An arginine projecting from a helix of the target, a bacterial cupin, met three residues of the starting 65-residue minibinder, beside the spot where the binder's third strand paired with a target strand. All structures and outcomes here were computed from models of the interface rather than measured.

Target sequence: MTSMSRALTGEHLAFDLGEQIAELKGDDGYVRSGRVGRTLVKAGSMRITLTVVAEGVEIGTHHATSPMTLQPLEGRLRYRLGEEEFEIARGEVLFFGPGHAQDIRALEDTALLLTISSTEGDA

Starting binder, the first baseline: QPPKRYQVFQDPNGIVVLIDEDEDIRFYTREEFEKKFGYDPAKIPVPPSSLEKFNNLKWIELRAQ

Structure prediction before any mutation:
Amino acid sequence: MTSMSRALTGEHLAFDLGEQIAELKGDDGYVRSGRVGRTLVKAGSMRITLTVVAEGVEIGTHHATSPMTLQPLEGRLRYRLGEEEFEIARGEVLFFGPGHAQDIRALEDTALLLTISSTEGDA
Amino acid sequence: QPPKRYQVFQDPNGIVVLIDEDEDIRFYTREEFEKKFGYDPAKIPVPPSSLEKFNNLKWIELRAQ
Repeated sequence: MTSMSRALTGEHLAFDLGEQIAELKGDDGYVRSGRVGRTLVKAGSMRITLTVVAEGVEIGTHHATSPMTLQPLEGRLRYRLGEEEFEIARGEVLFFGPGHAQDIRALEDTALLLTISSTEGDA
Repeated sequence: QPPKRYQVFQDPNGIVVLIDEDEDIRFYTREEFEKKFGYDPAKIPVPPSSLEKFNNLKWIELRAQ
């Protein structure tokens, strides 16, 4: 009946990210676990997700299998590359190529936008 | 609660990631997940590396307790 309130694909889609972030922060899942997300776009090999993450919460140590960008919309986060730590904050975008280790932690309440190209044959 | 369909996987640290049909993404510890859904977290796959492979996960039906 109302299983999908948002289109995930089309000729064009536009999002008010401020409204999306506020909606996610109101989700009981965010209060409970300190993070909640949603897919904004799922079109062919492209996926765009929005995630809100509370200060101190880690997003795990997954290796990327596809190229992706990570863009903080609010707040800032730390990531690791080898033995070095780096920070990225609002106004910046980070590109990951496949095969790189990632160890991402929110340094304050953070909203982040991920764009993922799921091209599994693209090494 | 009525049953719903989800894509579900867990990371190597045991965090269960749950994606509903509206593509909302929620996170549970194994204990929270089992308590909420009555489903054995040992049956949830641990994919080798990447969240971007969500599209290949099977849909399973779960009922919140």

Trial 1 combined R26K and F27Y on the pairing strand, where R26 formed a salt bridge with target D27 and F27 lay against target R35 and V36. Predicted binding was steady, and the baseline stayed. Both replacements kept those contacts, probably because they preserved the positive charge and the ring.

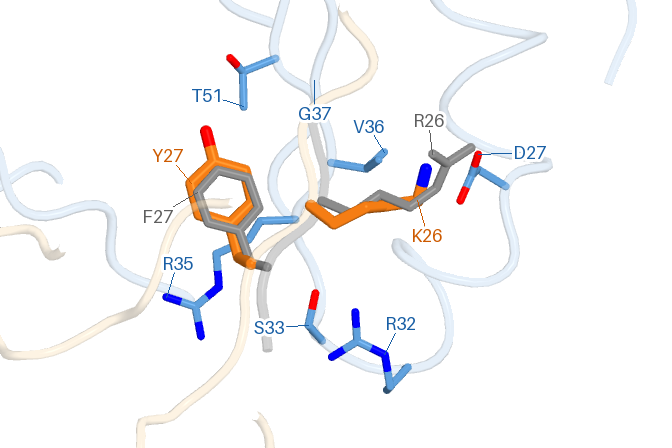
R26K and F27Y near target D27, R35 and V36, with old side chains gray, new ones orange and target residues blue. Throughout, dashed lines are the polar contacts of just the one model drawn; the description keeps to bonds found in a majority of the models.

Trial 2 replaced that same ring through F27Q and added N56Y at a loop position without lasting target contact. The variant underperformed the baseline in the prediction. Q27 reached the backbone of target G60, but the binder shifted and lost its salt bridges to target R32 and R38. Losing the ring was the likelier cause, though it was not isolated.

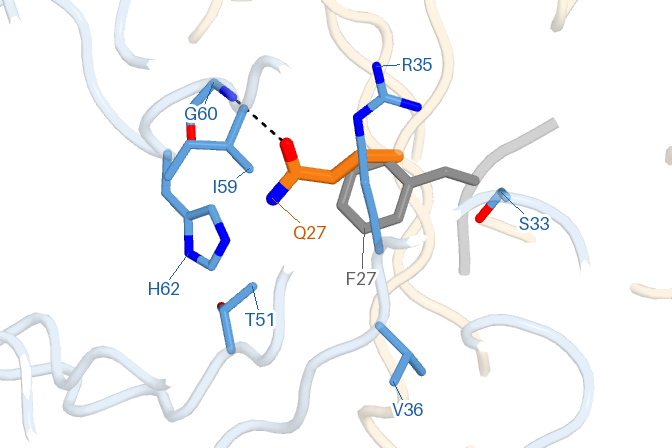
F27Q near target R35, V36 and G60.

Trial 3 made K53I at a loop lysine with no stable partner on the target. Modelled binding improved greatly, making this the baseline. I53 rested against target H62, and new backbone hydrogen bonds formed with target H62 and H63. A hydrophobic side chain apparently helped seat the loop.

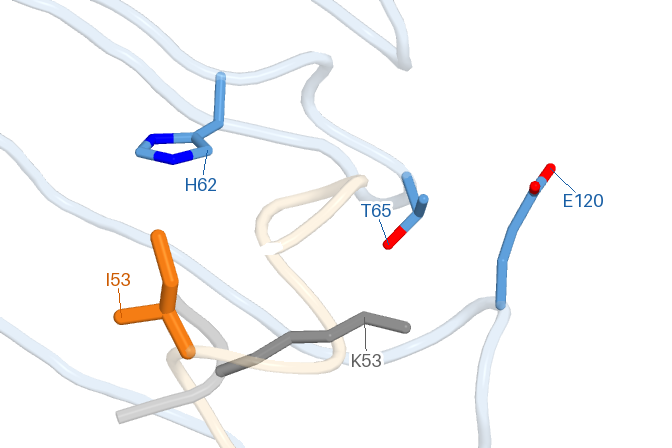
K53I near target H62 and T65.

Trial 4 tested A64E, near the binder's C-terminus and away from the target. Expected binding was about level, so the baseline stood. The glutamate found no partner either.

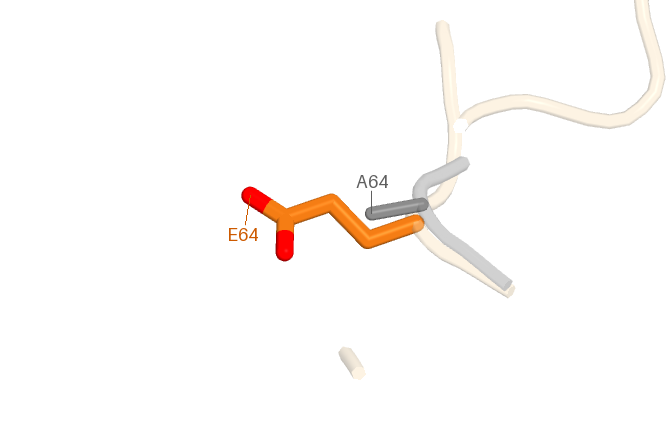
A64E, with no target residue close enough to draw.

Trial 5 made E32M at the helix glutamate that paired with target R32. The variant fell short of the baseline in predicted binding. Methionine still touched the arginine but could not offset its charge, and binder K36 now sat close by, possibly adding repulsion.

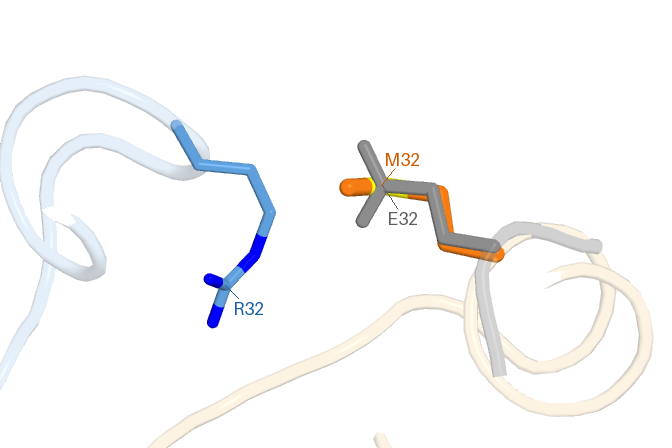
E32M beside target R32.

Trial 6 combined D24I and F54P. Strand residue D24 had bridged to target R6 and R38, while loop residue F54 lay against target S45, R47, I116 and S118. Computed binding improved, and both mutations joined the baseline. I24 leaned on target R38 and P54 only grazed target R47. The binder shifted, bringing L51 onto target I59 and giving S50 a hydrogen bond to target R35. The new fit may have outweighed the lost contacts, but neither mutation could be credited alone.

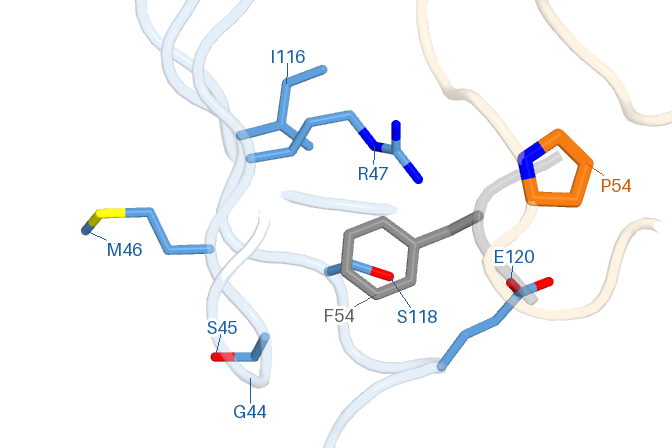
F54P near target S45, R47, I116 and S118.

Trial 7 paired R26E, at the partner of target D27, with N55Q, at a loop residue hydrogen-bonded to target R47. Predicted binding was far lower. Q55 reached target S118 and E120, while E26 put a negative charge beside target D27. Turning that attraction into repulsion was the likely problem.

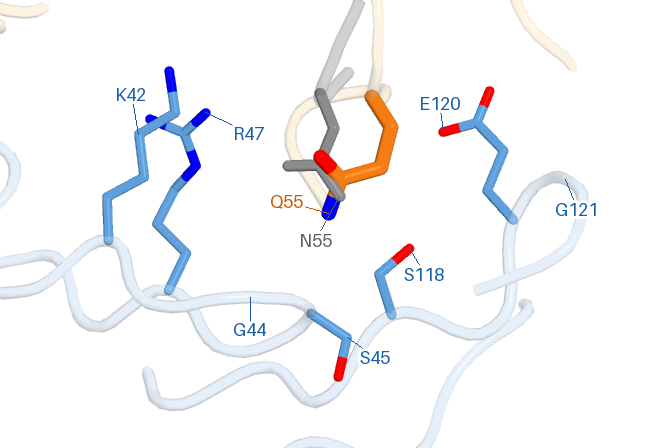
N55Q near target R47, S118 and E120.

Trial 8 revisited the partner of target R32 with E32I. The modelled variant underperformed the baseline. Isoleucine scarcely reached the arginine, again suggesting that the salt bridge mattered.

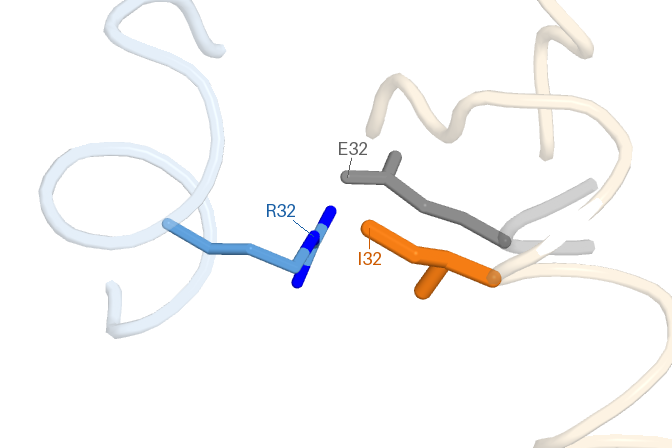
E32I beside target R32.

Trial 9 made I24S where isoleucine rested on target R38. Expected binding deteriorated. Serine merely brushed target G37, and was presumably too small to cover the arginine's aliphatic stem.

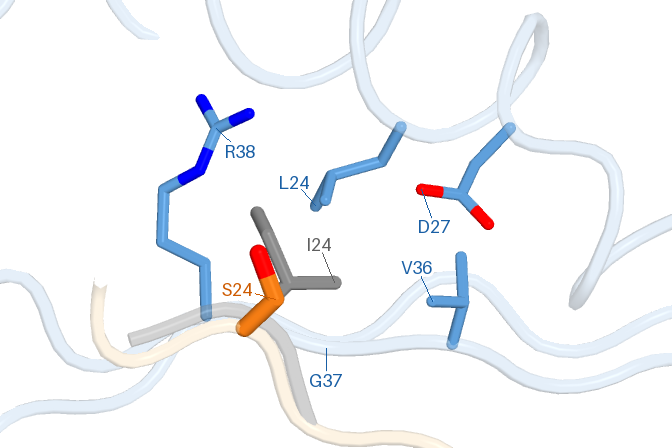
I24S near target G37 and R38.

Trial 10 made E52D at a loop residue that hydrogen-bonded to target T65 and S66 and also touched target A64 and M68. Computed binding was steady, and E52 stayed. Aspartate gave up the packing but still bonded to both polar partners, which seemed sufficient.

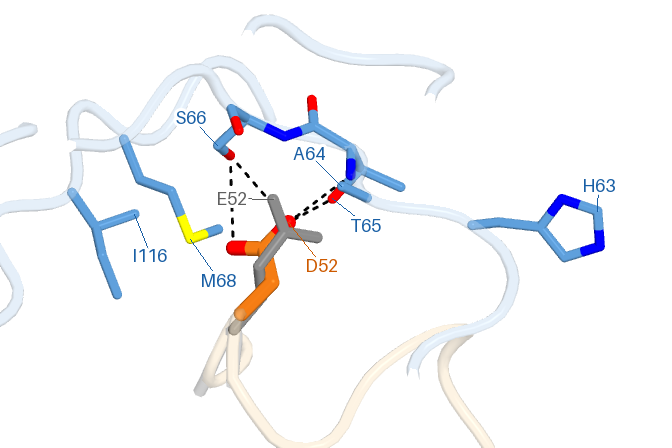
E52D near target A64, T65, S66 and M68.

Trial 11 made P48D at a loop proline lying against target H63. The variant paralleled the baseline in predicted binding and was not kept. Aspartate only skimmed target H62 and H63, so the proline's contact probably contributed little.

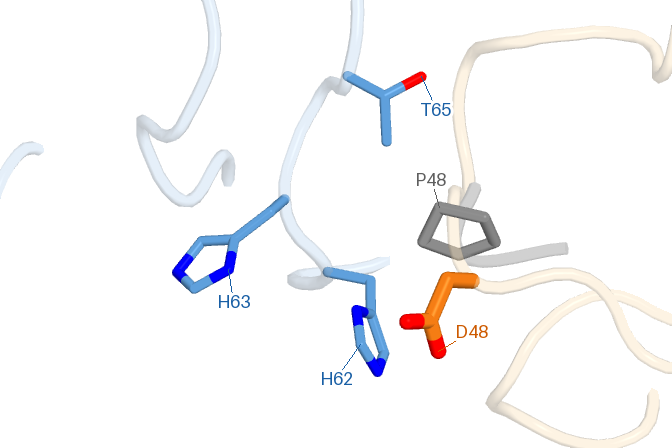
P48D near target H62, H63 and T65.

Trial 12 combined R26H and S50E, changing the partners of target D27 and R35, respectively. Modelled binding deteriorated sharply. E50 gained a salt bridge to target R35, but H26 hardly reached target D27. A shorter, mostly neutral histidine plausibly could not stand in for arginine, although S50E may also have cost something.

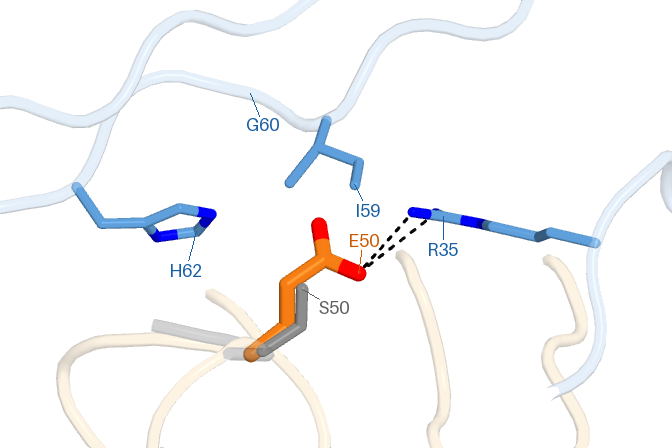
S50E near target R35 and I59.

Trial 13 joined D22I, at a loop residue loosely touching target S3, R6 and R38, with S50M, at the serine bonded to target R35. Predicted binding was lower. I22 met target S3 and M4, and M50 met target I59 and H62, but the serine's hydrogen bond disappeared and binder L51 left target I59. The added packing apparently did not repay those losses.

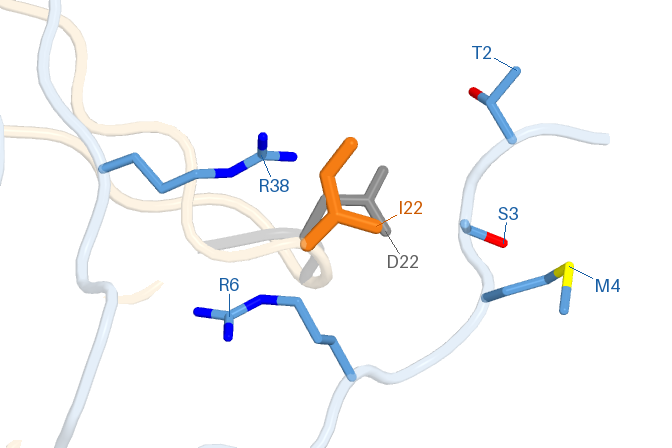
D22I near target S3, M4 and R6.

Trial 14 made P47G at a loop proline with no persistent target contact. The variant outperformed the baseline in the prediction and replaced it. Glycine made no lasting contact either, but binder S50 gained a backbone hydrogen bond to target R35. A more flexible loop may have allowed this, though the contacts did not settle the cause.

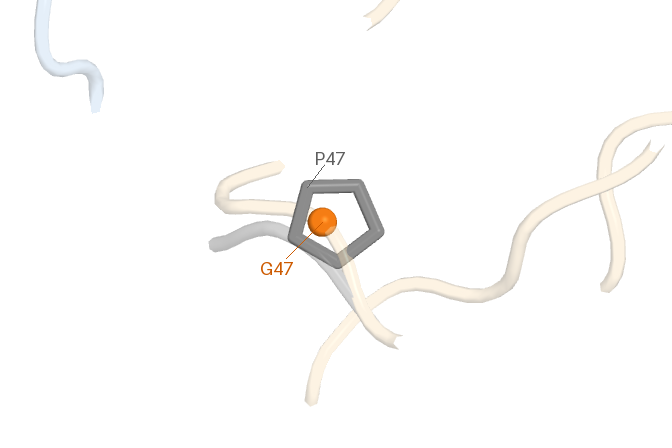
P47G, with no target residue close enough to draw.

Trial 15 combined E32L, at the salt bridge to target R32, with E52Q, at the hydrogen bonds to target T65 and S66. Computed binding deteriorated. Q52 still bonded to both partners, whereas L32 lost touch with the target. That pointed to E32L, consistent with the single mutations there.

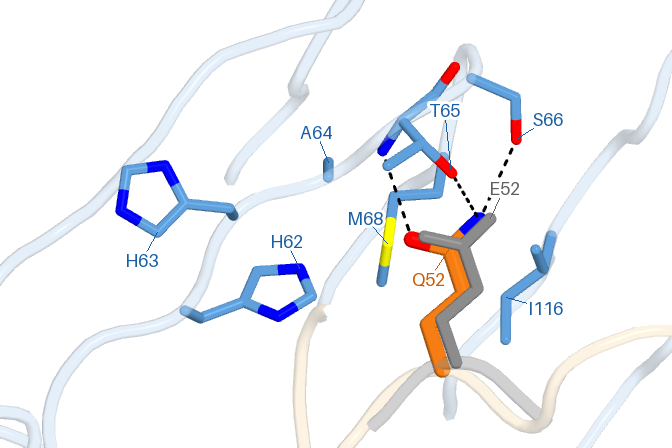
E52Q near target T65, S66 and I116.

Trial 16 made F27R at the ring lying on target R35 and V36. Expected binding was far lower. R27 kept the backbone hydrogen bond to target R32 but brought a positive charge against target R35, which lost a hydrogen bond to binder S50. Repulsion probably compounded the loss of the ring.

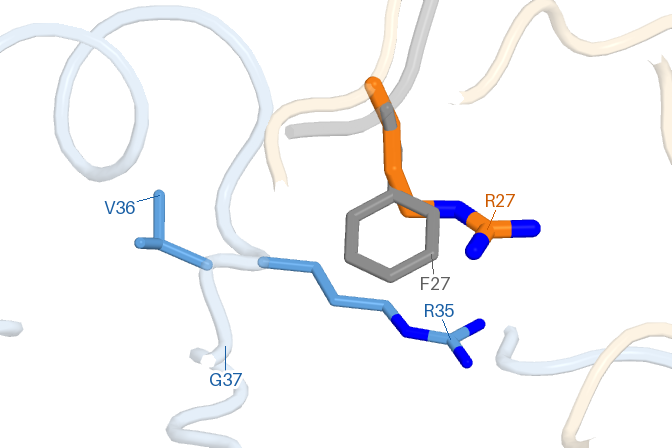
F27R near target R35, V36 and G37.

Trial 17 made E23I at a strand residue that touched target L8 and paired backbone to backbone with target T39. The variant fell far below the baseline in predicted binding. I23 made a backbone hydrogen bond to target R38 instead, and binder I24 came off that arginine, suggesting that this end of the strand pairing had been disturbed.

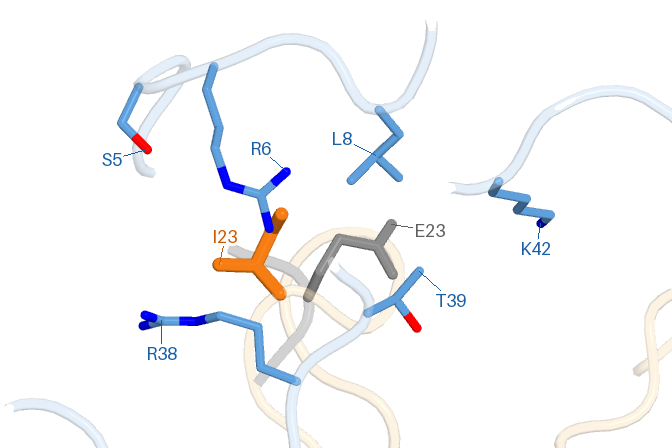
E23I near target L8, R38 and T39.

The best design carried D24I, P47G, K53I and F54P. It ranked far above the start in predicted binding, with a confidently modelled interface.

Its sequence: QPPKRYQVFQDPNGIVVLIDEDEIIRFYTREEFEKKFGYDPAKIPVGPSSLEIPNNLKWIELRAQ

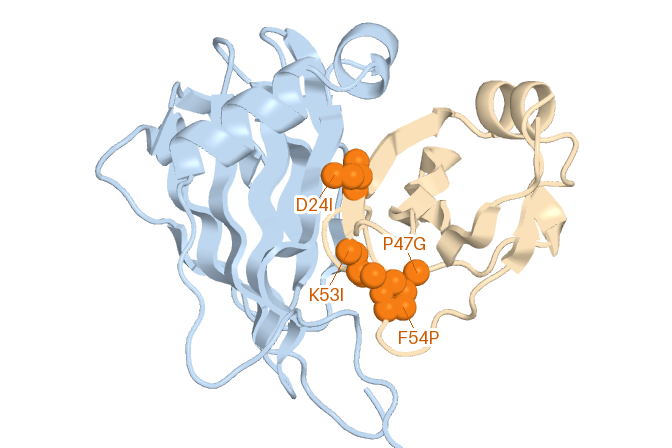
The final complex, with the target pale blue, the binder pale orange and side chains that differ from the start as orange spheres.

Overall, the predictions favored a binder strand paired with target G37 and T39 through the backbones of I25 and E23. Along that strand, they preferred glutamate at 23, a hydrophobic side chain at 24 against target R38, a long positive one at 26 for target D27, and an aromatic ring at 27 over target R35 and V36. The evidence for position 26 came only from paired mutations. On the binder's helix, they favored glutamate at 32 opposite target R32.

In the binder's loop, the models favored glycine at 47 and isoleucine at 53. The best arrangement also had S50 bonded to target R35, L51 against target I59, H62 and L114, and a hydrogen-bonding side chain at 52 for target T65 and S66, where glutamate and aspartate served about equally. The predictions argued against placing like charges beside target D27 or R35, shrinking binder I24 to serine, or trading binder E23 or E32 for a hydrophobic residue.